Researcher: The target is a DUF6891 domain-containing protein from Nocardioides.

Target sequence: MTEPDARRRAEDGLRHLARLQVRTGLHPPETVLAELVEAIEVELPGTDPQVLARAWIAAETAALRVEAARWPEVTGHDRLVSALTDLRNRGVAVRAGVADRAAAGRDLDPGELRGVLWFTHPDVWHSLDHGVLEVTLCYPDLTDAAPGDDLLSGVLRVLARHQVPAAFERGRLLLSVTWQARP

Starting minibinder: GLIDEIEALFERLYAAGKRYVARGYKAYKALLKAKRLYKRYLEENPDNPDPEVERKIREFLDKARSYL

This is the structural model for those sequences.
């Protein structure tokens, strides 16, 4: 691969990262900026990373606002948010955008929890691109829920009540939803 | 050298096409931190590297390898 091709690949990837981070909507704006600045500084030497990061974030935010104006009054994502709120009220912690299982378990109050539902930024990005959100359901001790467990059956029932199509396959819940966080 | 190790891992990640998938994204973030430290602190003095900075870079490289 030639140097100009590698640089173009890096720029395209970083613009895509900016799009993903803006559309995910789970991190504070300062965190999104800081992560993009770091990536630009490393992969696009000779640029002003602060200027580029802010410009790309602003452009993607504006694009999202235009798209969101056309969304239906209630989206599949809105139904997911309702389902997750219902699960929280039933003692299932929801840890969205965490890095891994250890992060999902940090600062839990185990005396009040029946379970933990968690997923990562790449899980959200998969939903953005492919309309399936893969989430992990585990007990407060971070062991995974299994077929036949009351915890899993209960979560599936809540998801169905909120019209979130879901299946359990290969140890994960597969939710048929496209991530559409409102700006 | 150290930069060659960093660049080889970046190329391995890009060839696998996994930068925005689960473990690949964790590897990517570790590689960014390693290369940033190299560029900020070692690039102008490659023959006399600060041992603390070099150790931190190697920690990030080990982390990236663990996800790849």
């Amino acid at each position: 691969m030639t140097e100009p091709d590698a640089r173009r690949r890096a720029e395209d990837g970083l613009r895509h990262l900016a799009r993903l981070q803006v559309r995910t909507g789970l991190h504070p704006p300062e965190t999104v900026l800081a992560e993009l600045v770091e990536a630009i500084e490393v992969e696009l030497p000779g640029t002003d990373p602060q200027v580029l990061a802010r410009a790309w974030i602003a452009a993607e935010t504006a694009a999202l606002r235009v798209e969101a104006a056309r969304w239906p009054e209630v989206t599949g994502h809105d139904r997911l948010v309702s389902a997750l709120t219902d699960l929280r009220n039933r003692g299932v912690a929801v840890r969205a955008g965490v890095a891994d299982r250890a992060a999902a378990g940090r600062d839990l109050d185990p005396g009040e929890l029946r379970g933990v539902l968690w997923f990562t930024h790449p899980d959200v990005w998969h939903s953005l691109d492919h309309g399936v959100l893969e989430v992990t359901l585990c007990y407060p001790d971070l062991t995974d829920a299994a077929p036949g467990d009351d915890l899993l059956s209960g979560v599936l029932r809540v998801l169905a009540r909120h019209q979130v199509p879901a299946a359990f396959e290969r140890g994960r819940l597969l939710l048929s939803v496209t991530w559409q966080a409102r700006p | 050298g150290l930069i060659d190790e960093i660049e080889a891992l970046f190329e391995r990640l890009y060839a696998a096409g996994k930068r925005y998938v689960a473990r690949g994204y964790k590897a990517y973030k570790a590689l960014l931190k390693a290369k940033r430290l190299y560029k900020r602190y070692l690039e102008e003095n490659p023959d006399n590297p600060d041992p603390e900075v070099e150790r931190k870079i190697r920690e990030f490289l080990d982390k990236a390898r663990s996800y790849l």

Modeller: All structures and binding effects here are computed predictions, not experimental findings.

Researcher: The first variant combines Glu11Gln, Arg19Tyr and Leu32Ala. Binder Glu11 pairs with target Arg9, loop residue Arg19 meets target Gly13 and Glu43, and Leu32 rests on target Ala39 and Val42. Is it predicted to improve on the starting design, our template?

Modeller: No, it is a large step backward, with no reliable bound structure. Removing charged partners and shrinking a hydrophobic contact could each cost something, but their effects cannot be separated.

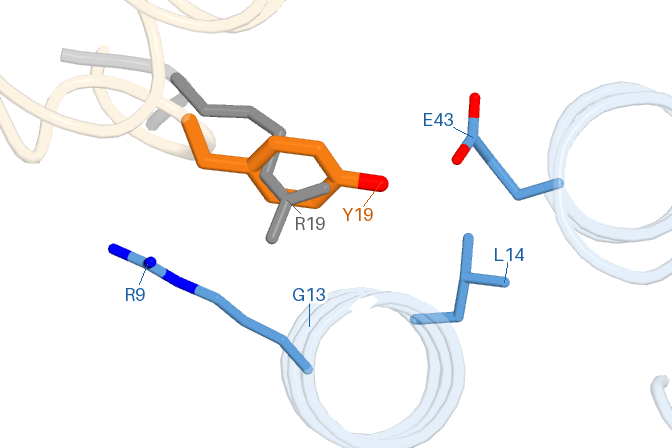
Arg19Tyr near target Arg9, Gly13, Leu14 and Glu43, with the old side chain gray, the new one orange and target residues blue. In every panel, a dashed line is a polar contact in that particular model; the text goes by what most predictions agree on, which may be fewer bonds.

Researcher: Next come Leu32Ile, Lys39Arg and Leu42Ile in the binder's second helix. Leu32 covers target Ala39 and Val42, Lys39 grazes target Glu41 and Pro45, and Leu42 has no lasting contact. If I introduce these, does predicted binding go down?

Modeller: No, it goes up, and this becomes the template. Ile32 extends its contact to target Glu38 and Glu43. Arg39 hydrogen-bonds to the backbone of target Glu41 and Val42 and lies against Pro45. Ile42 stays uninvolved, and binder Lys29 loses its salt bridge to target Glu35. Broader packing and arginine's reach may both contribute.

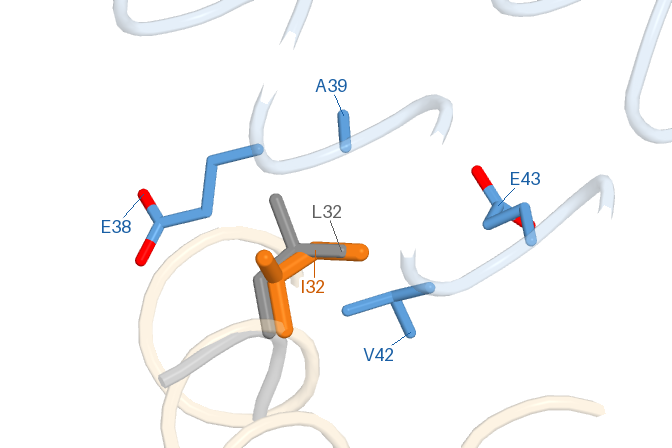
Leu32Ile beside target Glu38, Ala39, Val42 and Glu43.

Researcher: Binder Ala22 sits on target Pro122, Tyr28 hydrogen-bonds to target Glu43, and Arg36 contacts target Glu38, Glu41 and Val42. Do Ala22Leu, Tyr28Val and Arg36Pro together sacrifice predicted binding strength?

Modeller: Yes, a great deal, and no dependable placement emerges. Proline probably disrupts the second helix, valine cannot supply tyrosine's hydrogen bond, and leucine may crowd its site. Any of these could be responsible.

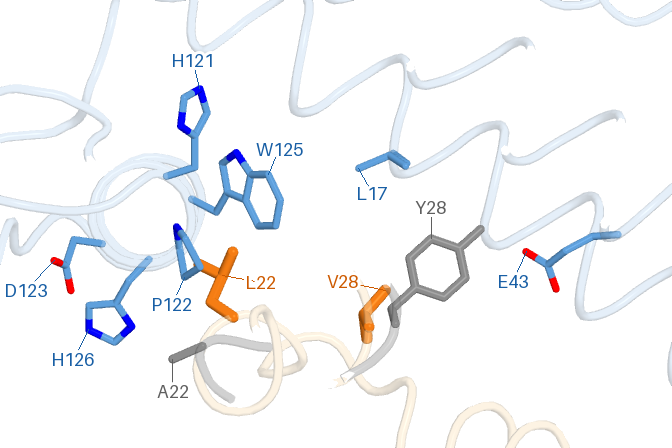
Ala22Leu and Tyr28Val laid onto the earlier design's pose, with target residues including Glu43, Pro122, Asp123 and Trp125.

Researcher: Binder Ile32 lies across target Glu38, Ala39, Val42 and Glu43, and Lys33 pairs with Glu38. Is the Ile32Thr, Lys33Ser variant predicted to bind worse than the template?

Modeller: Yes, far worse, and its position on the target is uncertain. Small polar residues likely provide neither the nonpolar cover nor the positive charge that suit this target helix.

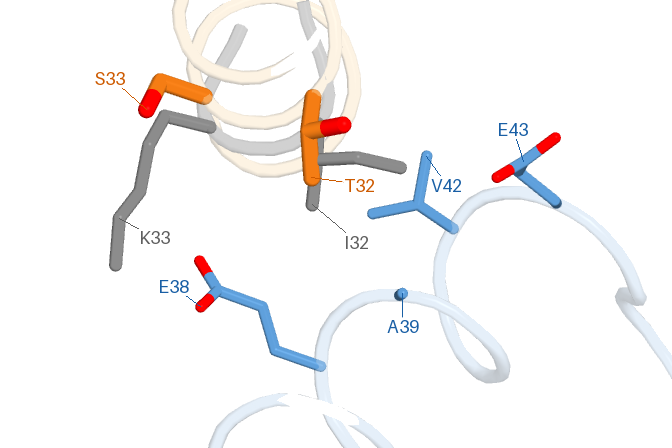
Ile32Thr and Lys33Ser with target Glu38, Ala39, Val42 and Glu43.

Researcher: Ala22, at the start of the binder's second helix, leans on target Pro122. Is Ala22Asn alone a predicted upgrade?

Modeller: Yes, and it becomes the template. Asn22 keeps the Pro122 contact, fits against target Thr120, and hydrogen-bonds to Thr120 and Asp123. Its compact amide seems to use polar partners that alanine cannot, outweighing the loss of a hydrogen bond from binder Tyr25 to target Glu35.

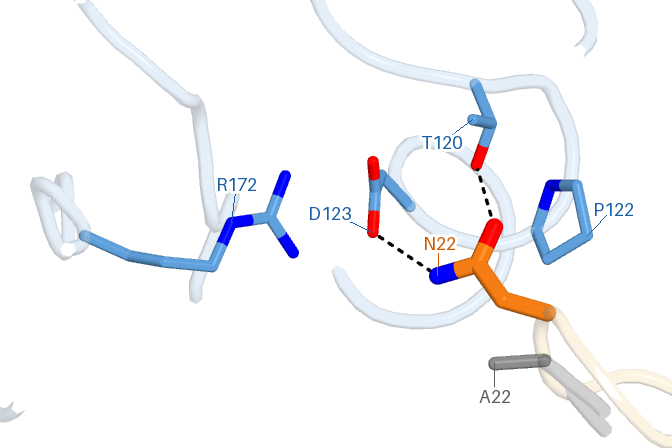
Ala22Asn among target Thr120, Pro122, Asp123 and Arg172.

Researcher: Consider Tyr20Leu, Asn22Asp and Arg39Lys. The binder's loop residue Tyr20 nestles against target His16, Leu17, Leu20 and Trp125 and hydrogen-bonds to the Gly13 backbone. Asn22 bonds to target Thr120 and Asp123, and Arg39 to the target's Val42 backbone. Is this expected to improve on the template?

Modeller: No, it is a step backward. Leu20 in the binder retains only Trp125, while Asp22 and Lys39 lose the hydrogen bonds and merely brush the target. Leucine probably underfills the ring's site, and aspartate may be repelled by Asp123, but other contacts shift too and no swap is isolated.

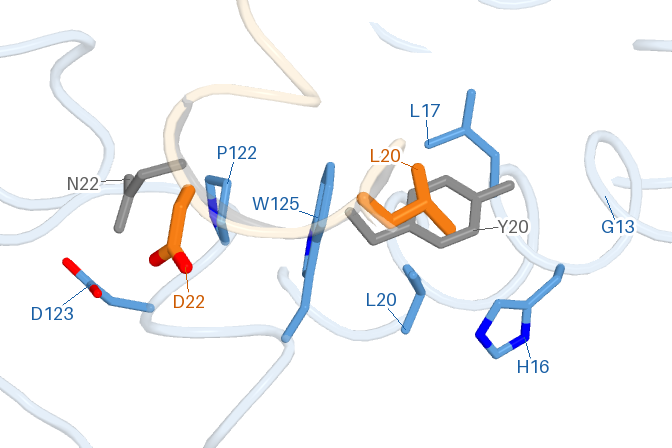
Tyr20Leu and Asn22Asp with target Gly13, His16, Leu17, Leu20, Pro122, Asp123 and Trp125.

Researcher: Binder Val21 skims target Pro122, Asn22 holds target Thr120 and Asp123, and Arg40 pairs with target Glu41. If I introduce Val21Ala, Asn22Gly and Arg40Met, does modelled binding go down?

Modeller: Yes, it drops, so the template stays. Ala21 and Gly22 only skim Pro122, and Met40 has no persistent partner. Losing the amide's hydrogen bonds and the salt bridge plausibly explains it, and glycine may also loosen the helix.

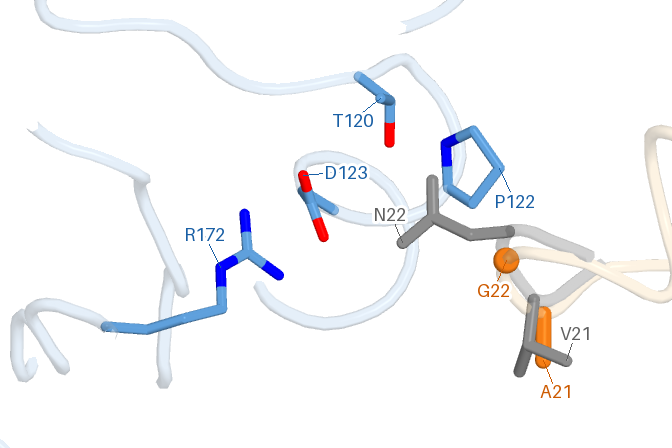
Asn22Gly and Val21Ala near target Thr120, Pro122, Asp123 and Arg172.

Researcher: Binder Tyr20 spans target Gly13, His16, Leu17, Leu20 and Trp125, and Lys26 forms a salt bridge with target Asp100. Does Tyr20Ile with Lys26Asn sacrifice predicted strength?

Modeller: Yes, strength is sacrificed. Ile20 reaches only Trp125, and Asn26 trades the salt bridge for a hydrogen bond to the target's Ala99 backbone. New hydrogen bonds from binder Tyr25 and Tyr67 do not make up the difference. The echo of leucine suggests that position 20 needs a broad ring, though the lost charge may matter too.

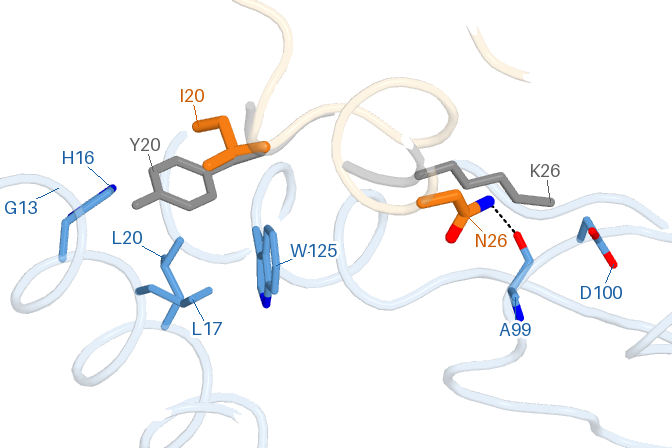
Tyr20Ile and Lys26Asn with target residues including His16, Leu17, Leu20, Ala99, Asp100 and Trp125.

Researcher: Binder Arg36 lies along target Glu38 and Val42, with salt bridges to Glu38 and Glu41. Is the Arg36Lys variant predicted to bind worse?

Modeller: No, they are comparable, and the template keeps arginine. Lys36 preserves the packing and the Glu38 bridge but lets go of Glu41. A long, positively charged side chain seems sufficient here.

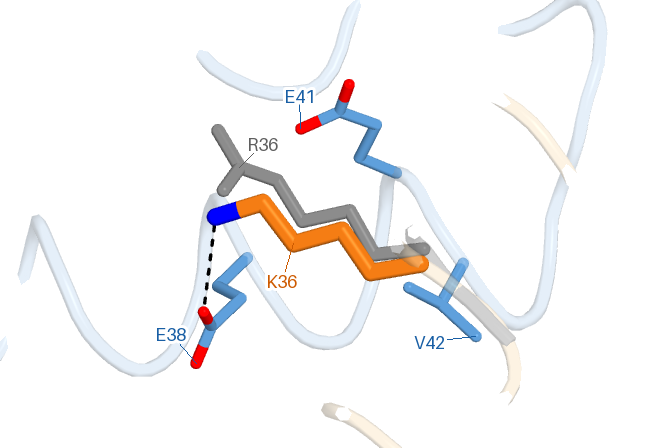
Arg36Lys beside target Glu38, Glu41 and Val42.

Researcher: Tyr14, in the binder's first helix, rests against target Arg9 and hydrogen-bonds to target Glu43. Is Tyr14Pro a predicted upgrade?

Modeller: No, it is a downgrade. Pro14 makes no sustained contact, and binder Arg19 slips off target Gly13, although Tyr25 and Lys26 gain hydrogen bonds. Proline lacks both the aromatic ring and the backbone NH a helix uses, so lost contacts and distortion are both plausible causes.

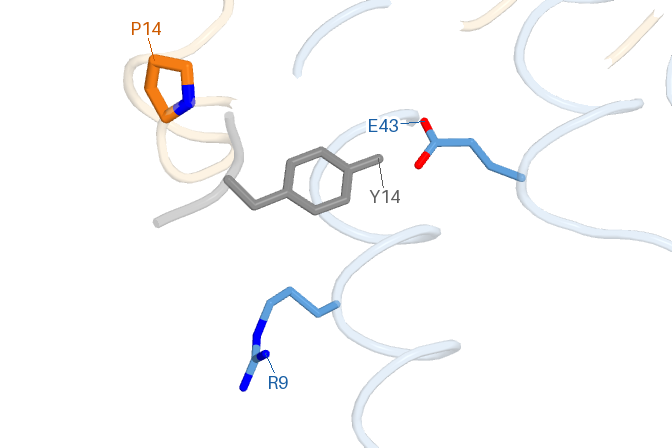
Tyr14Pro with target Arg9 and Glu43.

Researcher: Binder Lys33 forms a salt bridge with target Glu38. Is Lys33Tyr predicted to improve on the template?

Modeller: No, it is a step backward. Tyr33 hardly reaches Glu38. With only this position changed, the result suggests that a flexible positive side chain suits that glutamate better than a neutral ring.

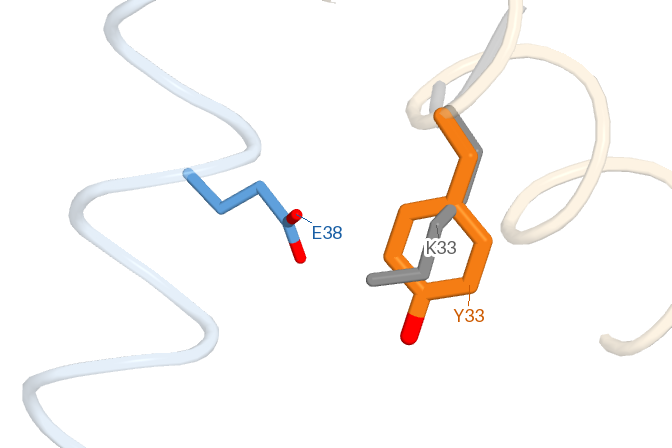
Lys33Tyr next to target Glu38.

Researcher: Binder Ile32 covers target Ala39 and Val42, flanked by Glu38 and Glu43. If I introduce Ile32Lys, does predicted binding go down?

Modeller: Yes, it drops. Lys32 keeps Ala39 and pairs with Glu38, but leaves Val42 and Glu43. Binder Lys33 loses its own Glu38 bridge, Arg36 comes off Val42, and Asn22 no longer packs against target Thr120, though Phe10 and Tyr20 gain some contact. The lysine appears to displace an existing charge pair while giving up nonpolar cover. The alanine and threonine variants also fit a need for hydrophobic bulk here.

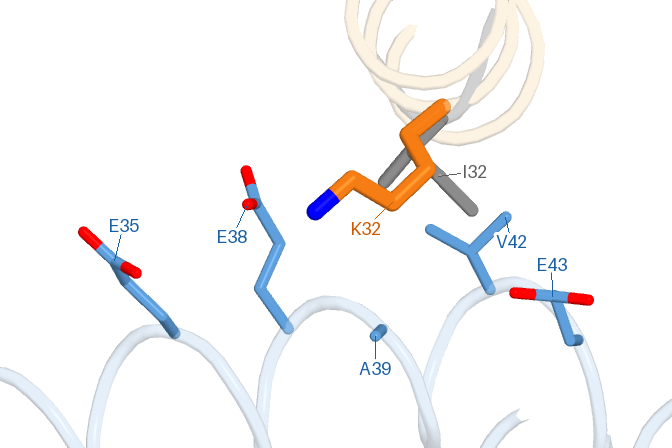
Ile32Lys with target Glu35, Glu38, Ala39, Val42 and Glu43.

Researcher: In the binder's loop, Arg19 touches target Gly13 and pairs with Glu43, while Val21 grazes target Pro122. Does Arg19Gln with Val21Glu sacrifice predicted strength?

Modeller: No, strength improves, and this becomes the template. Gln19 has no regular target contact, and Glu21 still only grazes Pro122. The contacts do not explain the gain, and neither swap can be credited alone. Arg19's salt bridge appears dispensable in this combination.

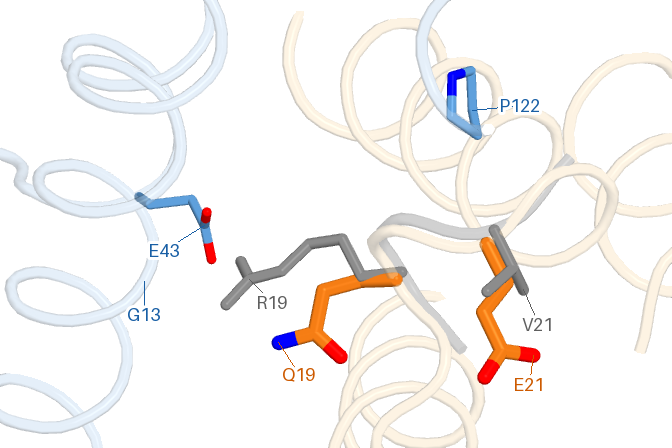
Arg19Gln and Val21Glu near target Gly13, Glu43 and Pro122.

Researcher: In this template, binder Arg36 lies against target Glu38 and Val42 and bridges only to Glu38. Is Arg36Lys predicted to bind worse here?

Modeller: No, they are comparable, so arginine stays. Lys36 makes the same contacts, presumably because it too offers a nonpolar stem with a charged tip.

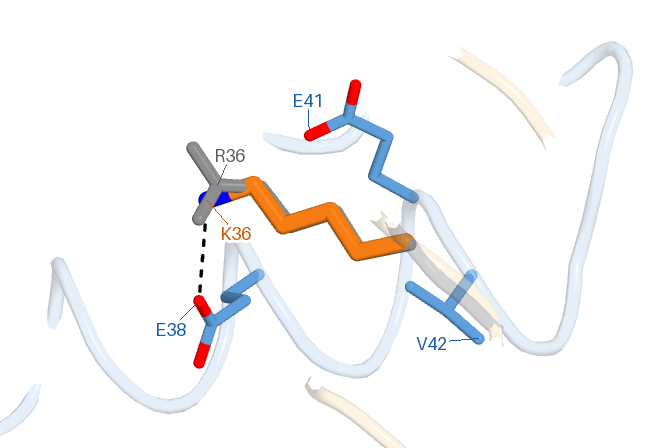
Arg36Lys with target Glu38, Glu41 and Val42.

Researcher: Take Ala15Arg, Tyr20Phe and Arg36Lys together. Binder Ala15 has no stable contact, Tyr20 fills the site by target Leu17 and Trp125 and bonds to the Gly13 backbone, and Arg36 meets target Glu38 and Val42. Is that a predicted upgrade?

Modeller: No, it is a sideways move, and the template stands. Phe20 loses the hydrogen bond but packs against target Gly13, His16, Leu17, Leu20 and Trp125. Arg15 brushes target Arg9, Lys36 keeps arginine's contacts, and binder Arg39 gains a bond to the Val42 backbone. Set beside the leucine and isoleucine variants, this suggests the ring matters more than its hydroxyl.

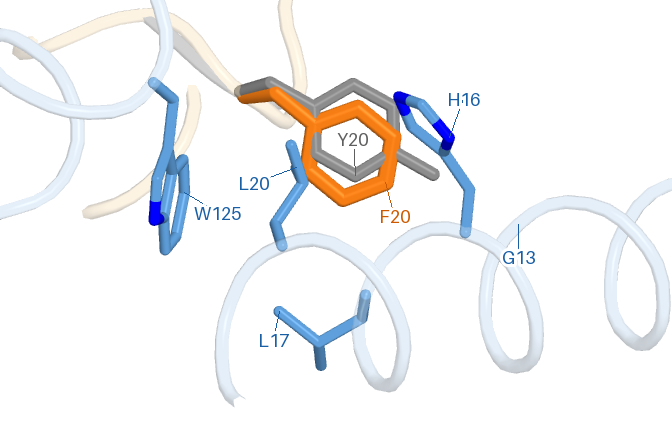
Tyr20Phe among target Gly13, His16, Leu17, Leu20 and Trp125.

Researcher: Ala15, in the binder's first helix, has no lasting target partner. Is Ala15Arg by itself predicted to improve on the template?

Modeller: No, it is roughly equal and is not kept. Arg15 finds no consistent partner either, so its charge probably has little to act on.

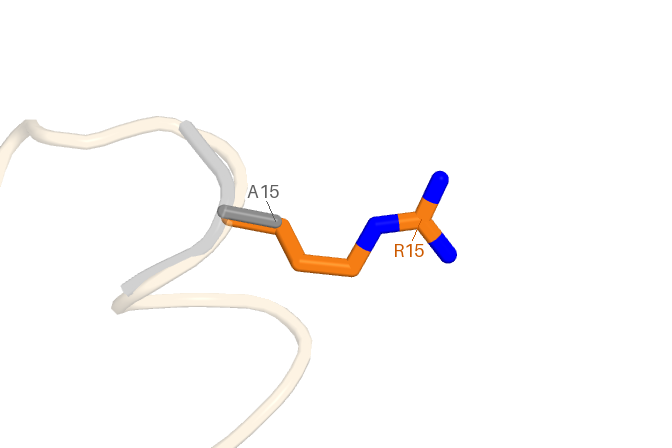
Ala15Arg, with no target residue close enough to be drawn.

Researcher: Which design comes out best overall?

Modeller: The one carrying Arg19Gln, Val21Glu, Ala22Asn, Leu32Ile, Lys39Arg and Leu42Ile. It is predicted to bind far better than the start, with a confidently modelled interface.

Final sequence: GLIDEIEALFERLYAAGKQYENRGYKAYKALIKAKRLYRRYIEENPDNPDPEVERKIREFLDKARSYL

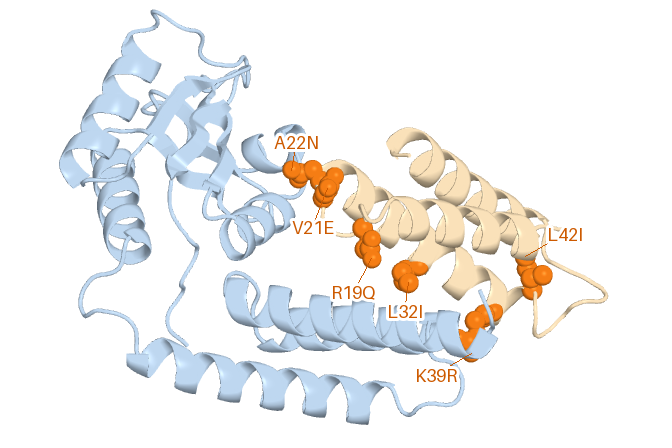
The whole final complex, with the target pale blue, the binder pale orange and side chains that differ from the start as orange spheres.

Researcher: What does this target want from a binder?

Modeller: The predictions favor an aromatic ring at binder position 20, against target His16, Leu17, Leu20 and Trp125, and a hydrophobic residue such as isoleucine at 32, over target Ala39 and Val42. At 22 they favor asparagine, bonding to target Thr120 and Asp123.

Positive side chains suit the acidic surroundings: lysine at binder 33 and arginine or lysine at 36 for target Glu38. With less direct evidence, they also suit 26 for target Asp100, 40 for target Glu41, and 39, where arginine reaches the target backbone. Binder Tyr14 and Tyr28 supply hydrogen bonds to target Glu43, Glu11 pairs with target Arg9, and Tyr25 rests on target Pro122 and Trp125.

The predictions disfavor proline in the binder's helices, lysine at 32 and tyrosine at 33. Variants with leucine or isoleucine at 20, small residues at 32, or leucine, aspartate or glycine at 22 also fare worse, though always alongside other swaps. Extra charge helps little where it finds no partner, as at 15, or takes over a neighbor's, as at 32.